Mutating a nanobody against a bacterial polyketide cyclase/dehydrase

An isoleucine on one helix of this polyketide cyclase/dehydrase gave the site a greasy knob, next to a loop containing proline, glycine, methionine and phenylalanine. All structures and binding effects here were computed, and none were measured.

Target: MTKVSVSASMPVRPDQAWATASDLSRFGEWLALHEGWRGDVPSEIKTGTVLTSVISVKGLRNRITWSVTSYDPPNGMTLSGEGKAGVKALLELKLRPDGDGAKGELDVEFTGPGMFGPISAAVGRTLKGDLHKSLEKLAQLVD

Starting nanobody: QVQLVESGGGLVQPGRSLRLSCAASGYTTPIELMAWYRQAPGKQRELVASILSEGITDYADSVKGRFTISRDNGKNTVYLQMNSLKPEDTAVYYCNVGWQDYWGQGTQVTVSS

Computed backbone of the complex, before any changes:
């Protein structure tokens, strides 16, 4: 199991950052693990919404069927995913007020066959770097 | 078209060694994760060993210290050196790349006196 949490400052308030961060059609502009959506992508998200995407971490690609398990605009959302070959993923985005801006937090859990010990550590280092870059891009997009 | 071909299995006595190999073809991008699985009759397929392209490895507890996974990135080939074989290692051995949900024929390993 690989668990990674990163955070970054956003130059706008949570409701303004949320408009970009929750736009599924824009995930490819900032979220490094997101390769693309598959199938229909709804214009509105709510708890129980089901989505399919391809994600990639350290060249490990998988098609994930996500369920939105929490949707709390403009504060955050959680997606729980199951993929091929026993892969599981959890993605949580949170936005909190921080002065005139926001603090963005991105938590990702990722598991699959052989995702333990040294393998998990190596994948986790790559994922952490990817998520840091993702939040930096999101901060630029919302600015 | 992706293809996985396992080889190197056989019938051996307890305590002996075998070396398995698996060639992966049909890939257009570098293969990051390669692995060996095994399936004994009546049991679920289980992970035996994994290796990343940079050489980082991991092993199931039941084979740790006895089995060594290695790879040749230039040939997209993964190997399993199996030493000190036990009857409990009897299974069909399969390779896998990434978390793909397709399997070749495998190669039979039988450890018996």
């Amino acid at each position: 199991m690989t668990k990674v949490s990163v955070s970054a400052s956003m130059p706008v308030r949570p409701d303004q950052a949320w408009a970009t961060a929750s736009d599924l059609s824009r995930f490819g502009e900032w979220l490094a693990l997101h390769e693309g959506w598959r199938g229909d992508v709804p214009s509105e998200i709510k708890t129980g919404t089901v989505l399919t995407s391809v994600i990639s971490v350290k060249g490990l690609r998988n098609r994930i069927t996500w369920s939105v398990t929490s949707y709390d605009p403009p504060n955050g959302m959680t997606l729980s995913g199951e993929g091929k070959a026993g892969v599981k993923a959890l993605l949580e985005l949170k936005l909190r007020p921080d002065g005139d801006g926001a603090k963005g937090e991105l938590d990702v859990e990722f598991t699959g066959p052989g995702m333990f010990g040294p393998i998990s550590a190596a994948v986790g280092r790559t994922l952490k770097g990817d998520l840091h870059k993702s939040l930096e891009k999101l901060a630029q997009l919302v600015d | 078209q992706v293809q996985l071909v396992e080889s190197g299995g056989g019938l051996v006595q307890p305590g002996r060694s075998l070396r398995l190999s698996c060639a992966a073809s049909g890939y257009t991008t570098p293969i990051e994760l390669m692995a060996w699985y095994r399936q004994a009759p009546g049991k679920q397929r289980e992970l035996v060993a994994s290796i990343l392209s940079e050489g980082i490895t991991d092993y199931a507890d039941s084979v740790k210290g006895r089995f060594t996974i290695s790879r040749d990135n230039g040939k997209n080939t993964v190997y399993l050196q199996m030493n000190s074989l036990k009857p409990e290692d009897t299974a069909v051995y399969y390779c896998n790349v990434g978390w793909q949900d397709y399997w070749g024929q495998g190669t039979q390993v039988t450890v018996s006196s």

Numbering is sequential along each chain, not by an antibody scheme. The nanobody began with CDR2 against that isoleucine, the target's Ile119, and both CDR1 and CDR3 against the target's Leu60. Every replacement was in the nanobody, and each mutant was built on the current lead and compared with it.

The first mutant combined L33Y in CDR1 with D58K in CDR2. Leu33 had rested on the target's Leu60, while Asp58 grazed its Phe116, Pro118 and Ile119. In the model, the pair appeared to impair binding severely. No reliable pose emerged, so neither replacement could be blamed alone.

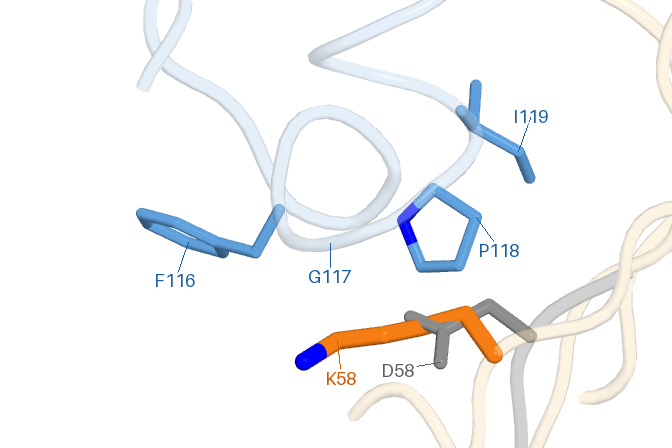
D58K near target Phe116, Pro118 and Ile119, with the old side chain gray, the new one orange and target residues blue. These views use one predicted model apiece and draw its polar contacts as dashes; only those that persist from model to model count as bonds in the text.

G98D replaced a CDR3 glycine that just brushed the target's Leu60. Relative to the current lead, it was predicted to favor complex formation, and it was kept. Asp98 packed on Leu60, so having a side chain there probably filled a gap.

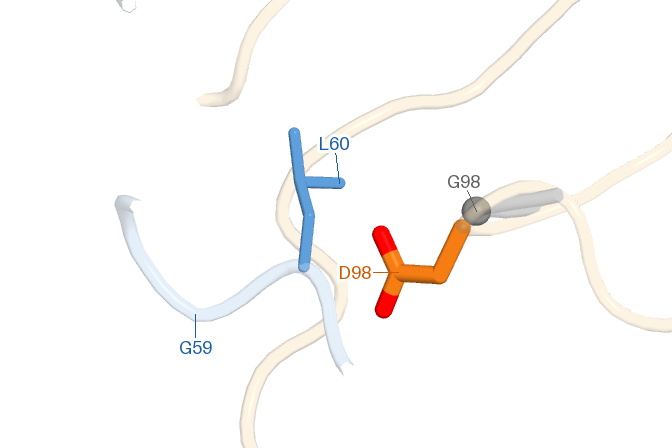
G98D beside target Gly59 and Leu60.

D58P changed the aspartate skimming the target's Phe116, Pro118 and Ile119. My reading of the prediction was that it weakened binding greatly. Proline did pack on Ile119, but its rigid ring and missing backbone NH may have distorted the nanobody's strand.

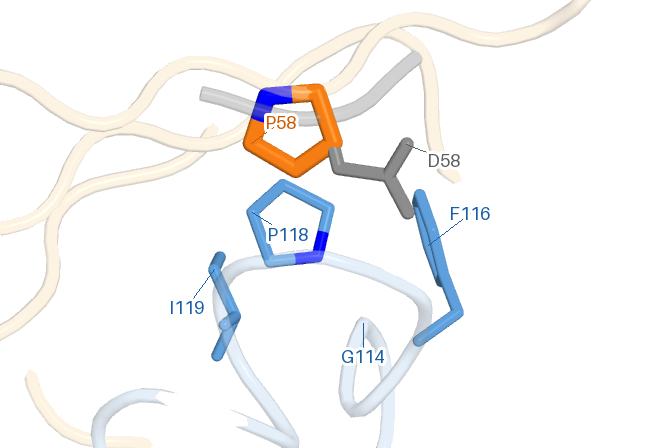
D58P near target Gly114, Phe116, Pro118 and Ile119.

L52D and Q100E came together. Leu52 in CDR2 had leaned on the target's Ile119, and Gln100 in CDR3 hydrogen-bonded to the backbone of its Arg61. This mutant's predicted affinity sank far below the current lead's. There was no trustworthy pose, and either new charge could have been responsible.

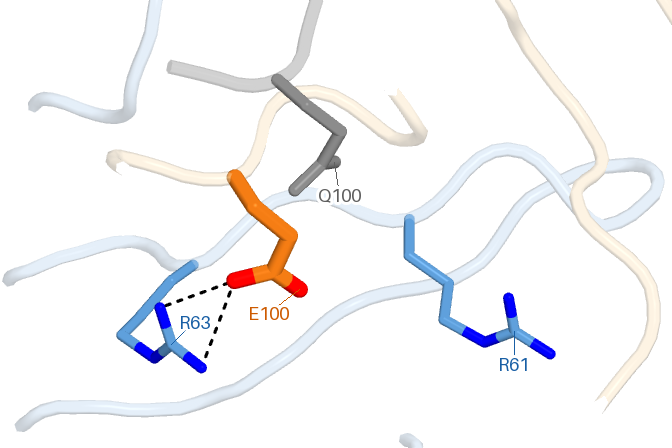
Q100E near target Arg61 and Arg63.

E32W and L33F altered neighbors in CDR1. Both old residues touched the target's Leu60, and Glu32 also packed and formed a salt bridge with its Lys58. As modeled, the pair appeared to impair binding. Trp32 lay on target Val57, Lys58, Val123 and Thr126, and Phe33 reached Ile119. That packing apparently did not repay the lost salt bridge and some lost contacts of the nanobody's Trp99.

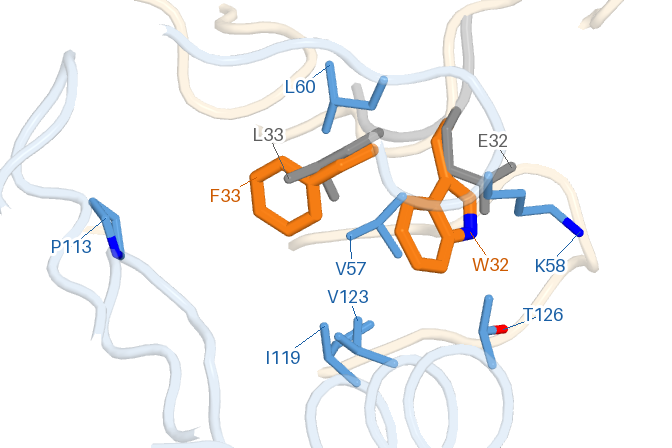
E32W and L33F among target Val57, Lys58, Leu60, Ile119, Val123 and Thr126.

L52D was then tried alone, removing the leucine against the target's Ile119. It seemed to disfavor the modeled complex strongly, leaving no credible pose. Burying a carboxylate against hydrocarbon is costly, which would be enough to explain the earlier double mutant too, leaving Q100E's effect unknown.

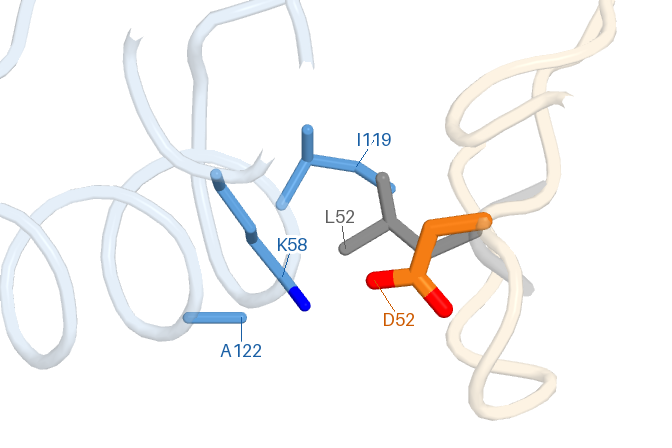
L52D laid onto the earlier design's pose, near target Lys58, Ile119 and Ala122.

S50R and T57S changed two CDR2 residues that lightly touched the target's Ile119, with Thr57 also grazing Pro118. The calculation suggested much weaker binding. Arg50 hydrogen-bonded to the target backbone at Gly114 and Phe116, and Ser57 stayed peripheral, but the nanobody's Trp99 lost target Val87, Phe110 and Gly112. I suspected crowding by arginine, though it was never tested alone.

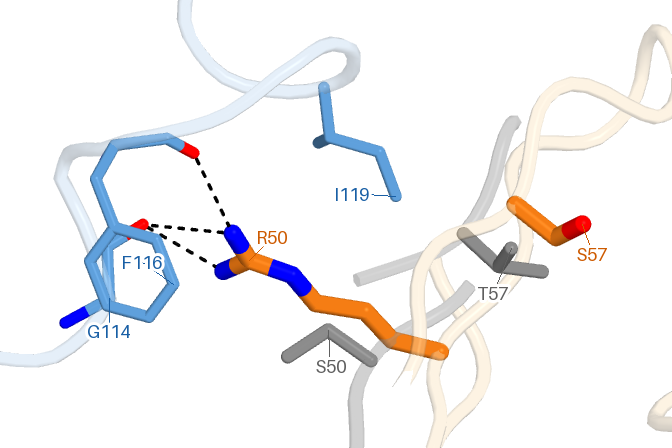
S50R and T57S near target Gly114, Phe116 and Ile119.

E32W was paired with W99F in CDR3. Glu32 held the salt bridge to the target's Lys58, while Trp99 packed on target Leu60, Val87, Phe110, Gly112, Pro113 and Met115 and hydrogen-bonded to the Pro113 backbone. Predicted affinity fell well short of the current lead's, with no convincing pose. Phenylalanine is smaller and lacks the indole NH, a plausible cost, but its share could not be separated.

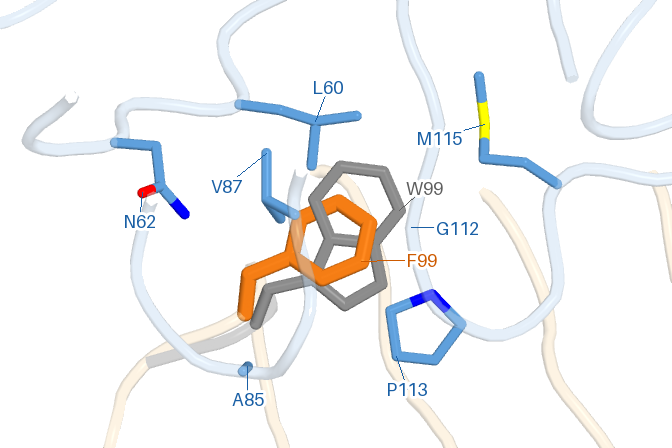
W99F laid onto the earlier design's pose, among target Leu60, Val87, Pro113 and Met115.

Another mutant joined E32W to I56T, changing the partner of the target's Lys58 and a CDR2 isoleucine resting on its Pro118. The model showed heavily impaired binding. Trp32 found a broad patch that included target Val57, Leu60 and Val123, and Thr56 touched Pro118 and Ile119. However, the nanobody's Glu54 also lost its salt bridge to Lys58, and leaving that lysine without either partner probably hurt.

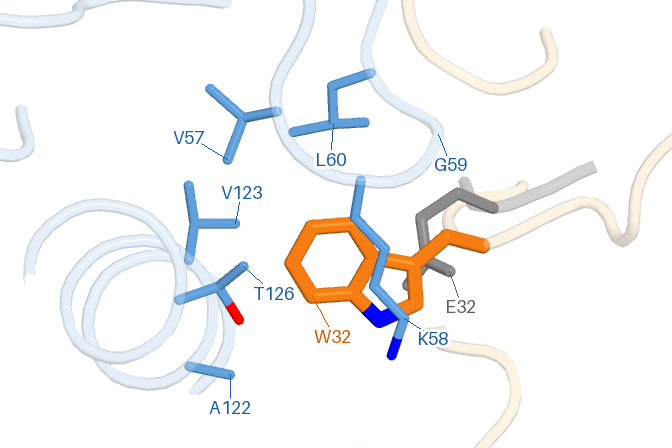
E32W near target Val57, Lys58, Leu60, Val123 and Thr126.

D58N put an amide in place of the carboxylate hovering by the target's Phe116, Pro118 and Ile119. It was predicted to favor complex formation and joined G98D in the current lead. Asn58 hydrogen-bonded to the target backbone at Gly114 and Phe116 and packed on Phe116 and Ile119, while the nanobody's Leu47, Ile56 and Trp99 gained contacts. The likely reason was that asparagine can donate hydrogen bonds to backbone carbonyls, which charged aspartate and proline cannot.

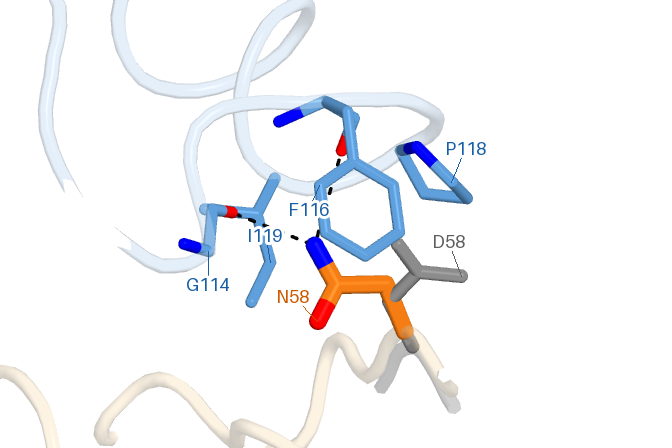
D58N beside target Gly114, Phe116, Pro118 and Ile119.

I51W enlarged a CDR2 residue at the fringe of the target's Ile119. I took the prediction to mean far weaker binding, and no dependable pose was found. So faint a contact did not explain this. The position usually faces a nanobody's core, where tryptophan may not have fitted.

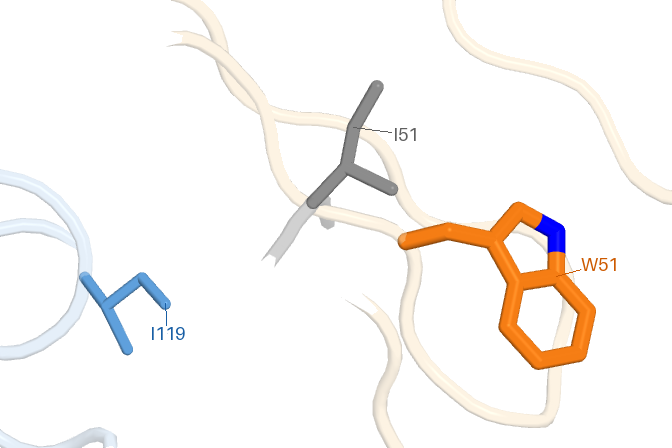
I51W near target Ile119.

E32Y alone replaced the glutamate that packed on the target's Lys58 and Leu60 and paired with the lysine's charge. Its computed affinity dropped below the current lead's. Tyr32 kept both packing contacts but not the salt bridge, suggesting that charge mattered here, consistent with the tryptophan mutants.

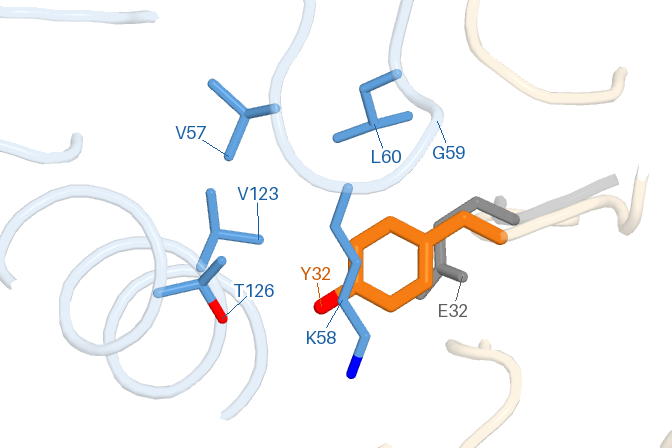
E32Y near target Val57, Lys58, Leu60, Val123 and Thr126.

L33N swapped the leucine on the target's Leu60 for a polar residue of similar size. In the model it appeared to damage binding badly, and no pose could be trusted. An amide was probably a poor match for these greasy surroundings.

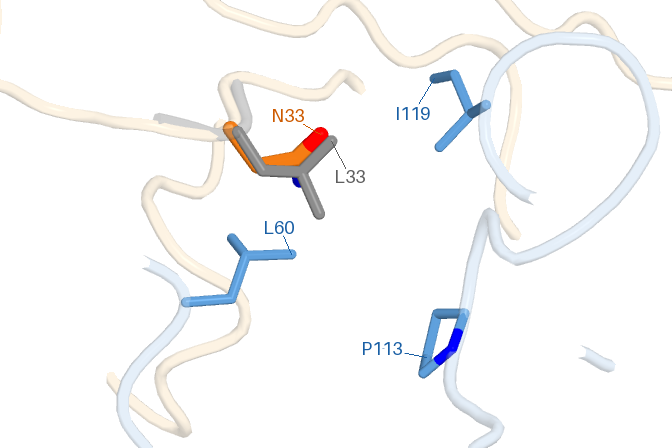
L33N laid onto the earlier design's pose, near target Leu60, Pro113 and Ile119.

L33Y returned alongside S50G. Leu33 still sat on the target's Leu60, and Ser50 grazed its Gly114 and Ile119. The pair seemed to favor the predicted complex, and both were carried forward. Tyr33 packed on Ile119, which Gly50 only brushed. The nanobody's Trp99 gave up packing on target Phe110, Gly112 and Pro113, but Trp99 and Gln100 gained hydrogen bonds to target Asn62 and Arg61, respectively. Glycine may have made room for the ring, which the earlier aromatic mutants at 33 lacked, though neither replacement was isolated.

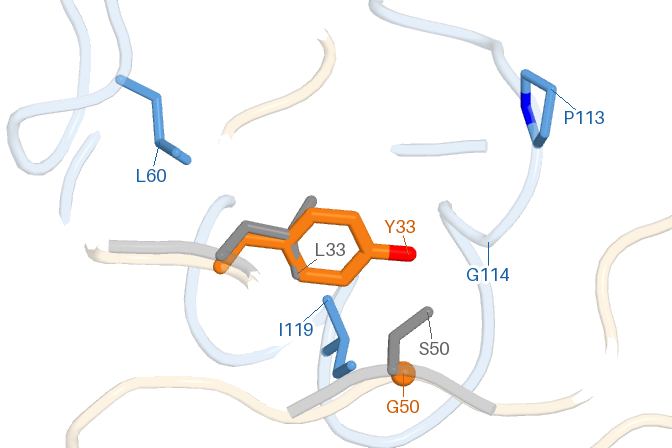
L33Y and S50G near target Leu60, Pro113, Gly114 and Ile119.

G50Y put a ring on that glycine at the edge of the target's Ile119. The prediction pointed to a large loss of binding. Tyr50 packed on target Pro113 and Gly114, but the pose shifted and the nanobody's Glu32 lost Lys58 altogether. As with arginine, bulk here probably disturbed better contacts.

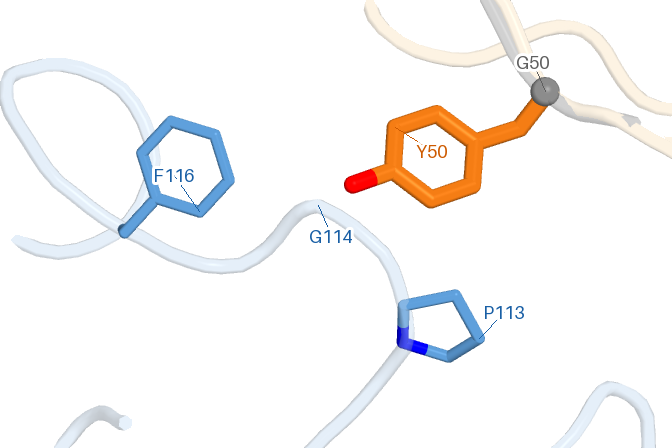
G50Y near target Pro113, Gly114 and Phe116, with the old binder laid onto the new pose.

D98N neutralized the aspartate packed on the target's Leu60. Predicted affinity stayed about level, and the current lead was retained. Asn98 made the same contact, so the earlier gain over glycine probably owed more to shape than charge.

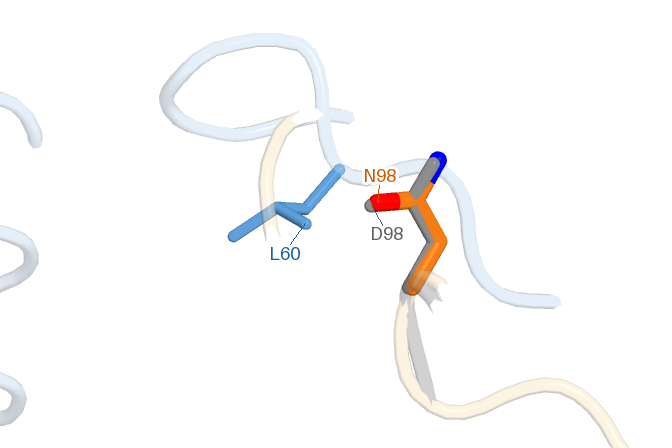
D98N beside target Leu60.

The best design carried L33Y, S50G, D58N and G98D. It was predicted to bind far better than the starting nanobody, with a confidently modeled interface.

Final nanobody: QVQLVESGGGLVQPGRSLRLSCAASGYTTPIEYMAWYRQAPGKQRELVAGILSEGITNYADSVKGRFTISRDNGKNTVYLQMNSLKPEDTAVYYCNVDWQDYWGQGTQVTVSS

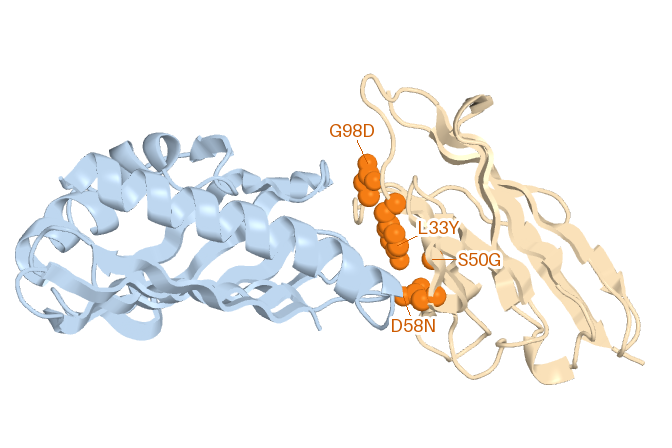
The final complex, with the target pale blue, the nanobody pale orange and side chains that differ from the start as orange spheres.

Overall, the predictions favored hydrophobic cover for the target's Ile119, supplied by the nanobody's Tyr33, Leu52 and Ile56, with the tyrosine succeeding alongside Gly50 and Asn58. They favored that neutral amide at nanobody position 58 for the target backbone at Gly114 and Phe116, and an acid at 32 which, with Glu54, paired with the target's Lys58. In CDR3, Asp or Asn at 98 suited the target's Leu60. Trp99 remained the best-connected residue, against target Leu60, Ala85, Val87 and Met115, although it was never replaced alone.

The predictions argued against a charge at nanobody position 52, a small polar residue at 33, proline at 58, bulk at 50 or 51, and trading the salt bridge at 32 for aromatic packing. New contacts tended not to pay when they displaced existing ones around the target's Lys58.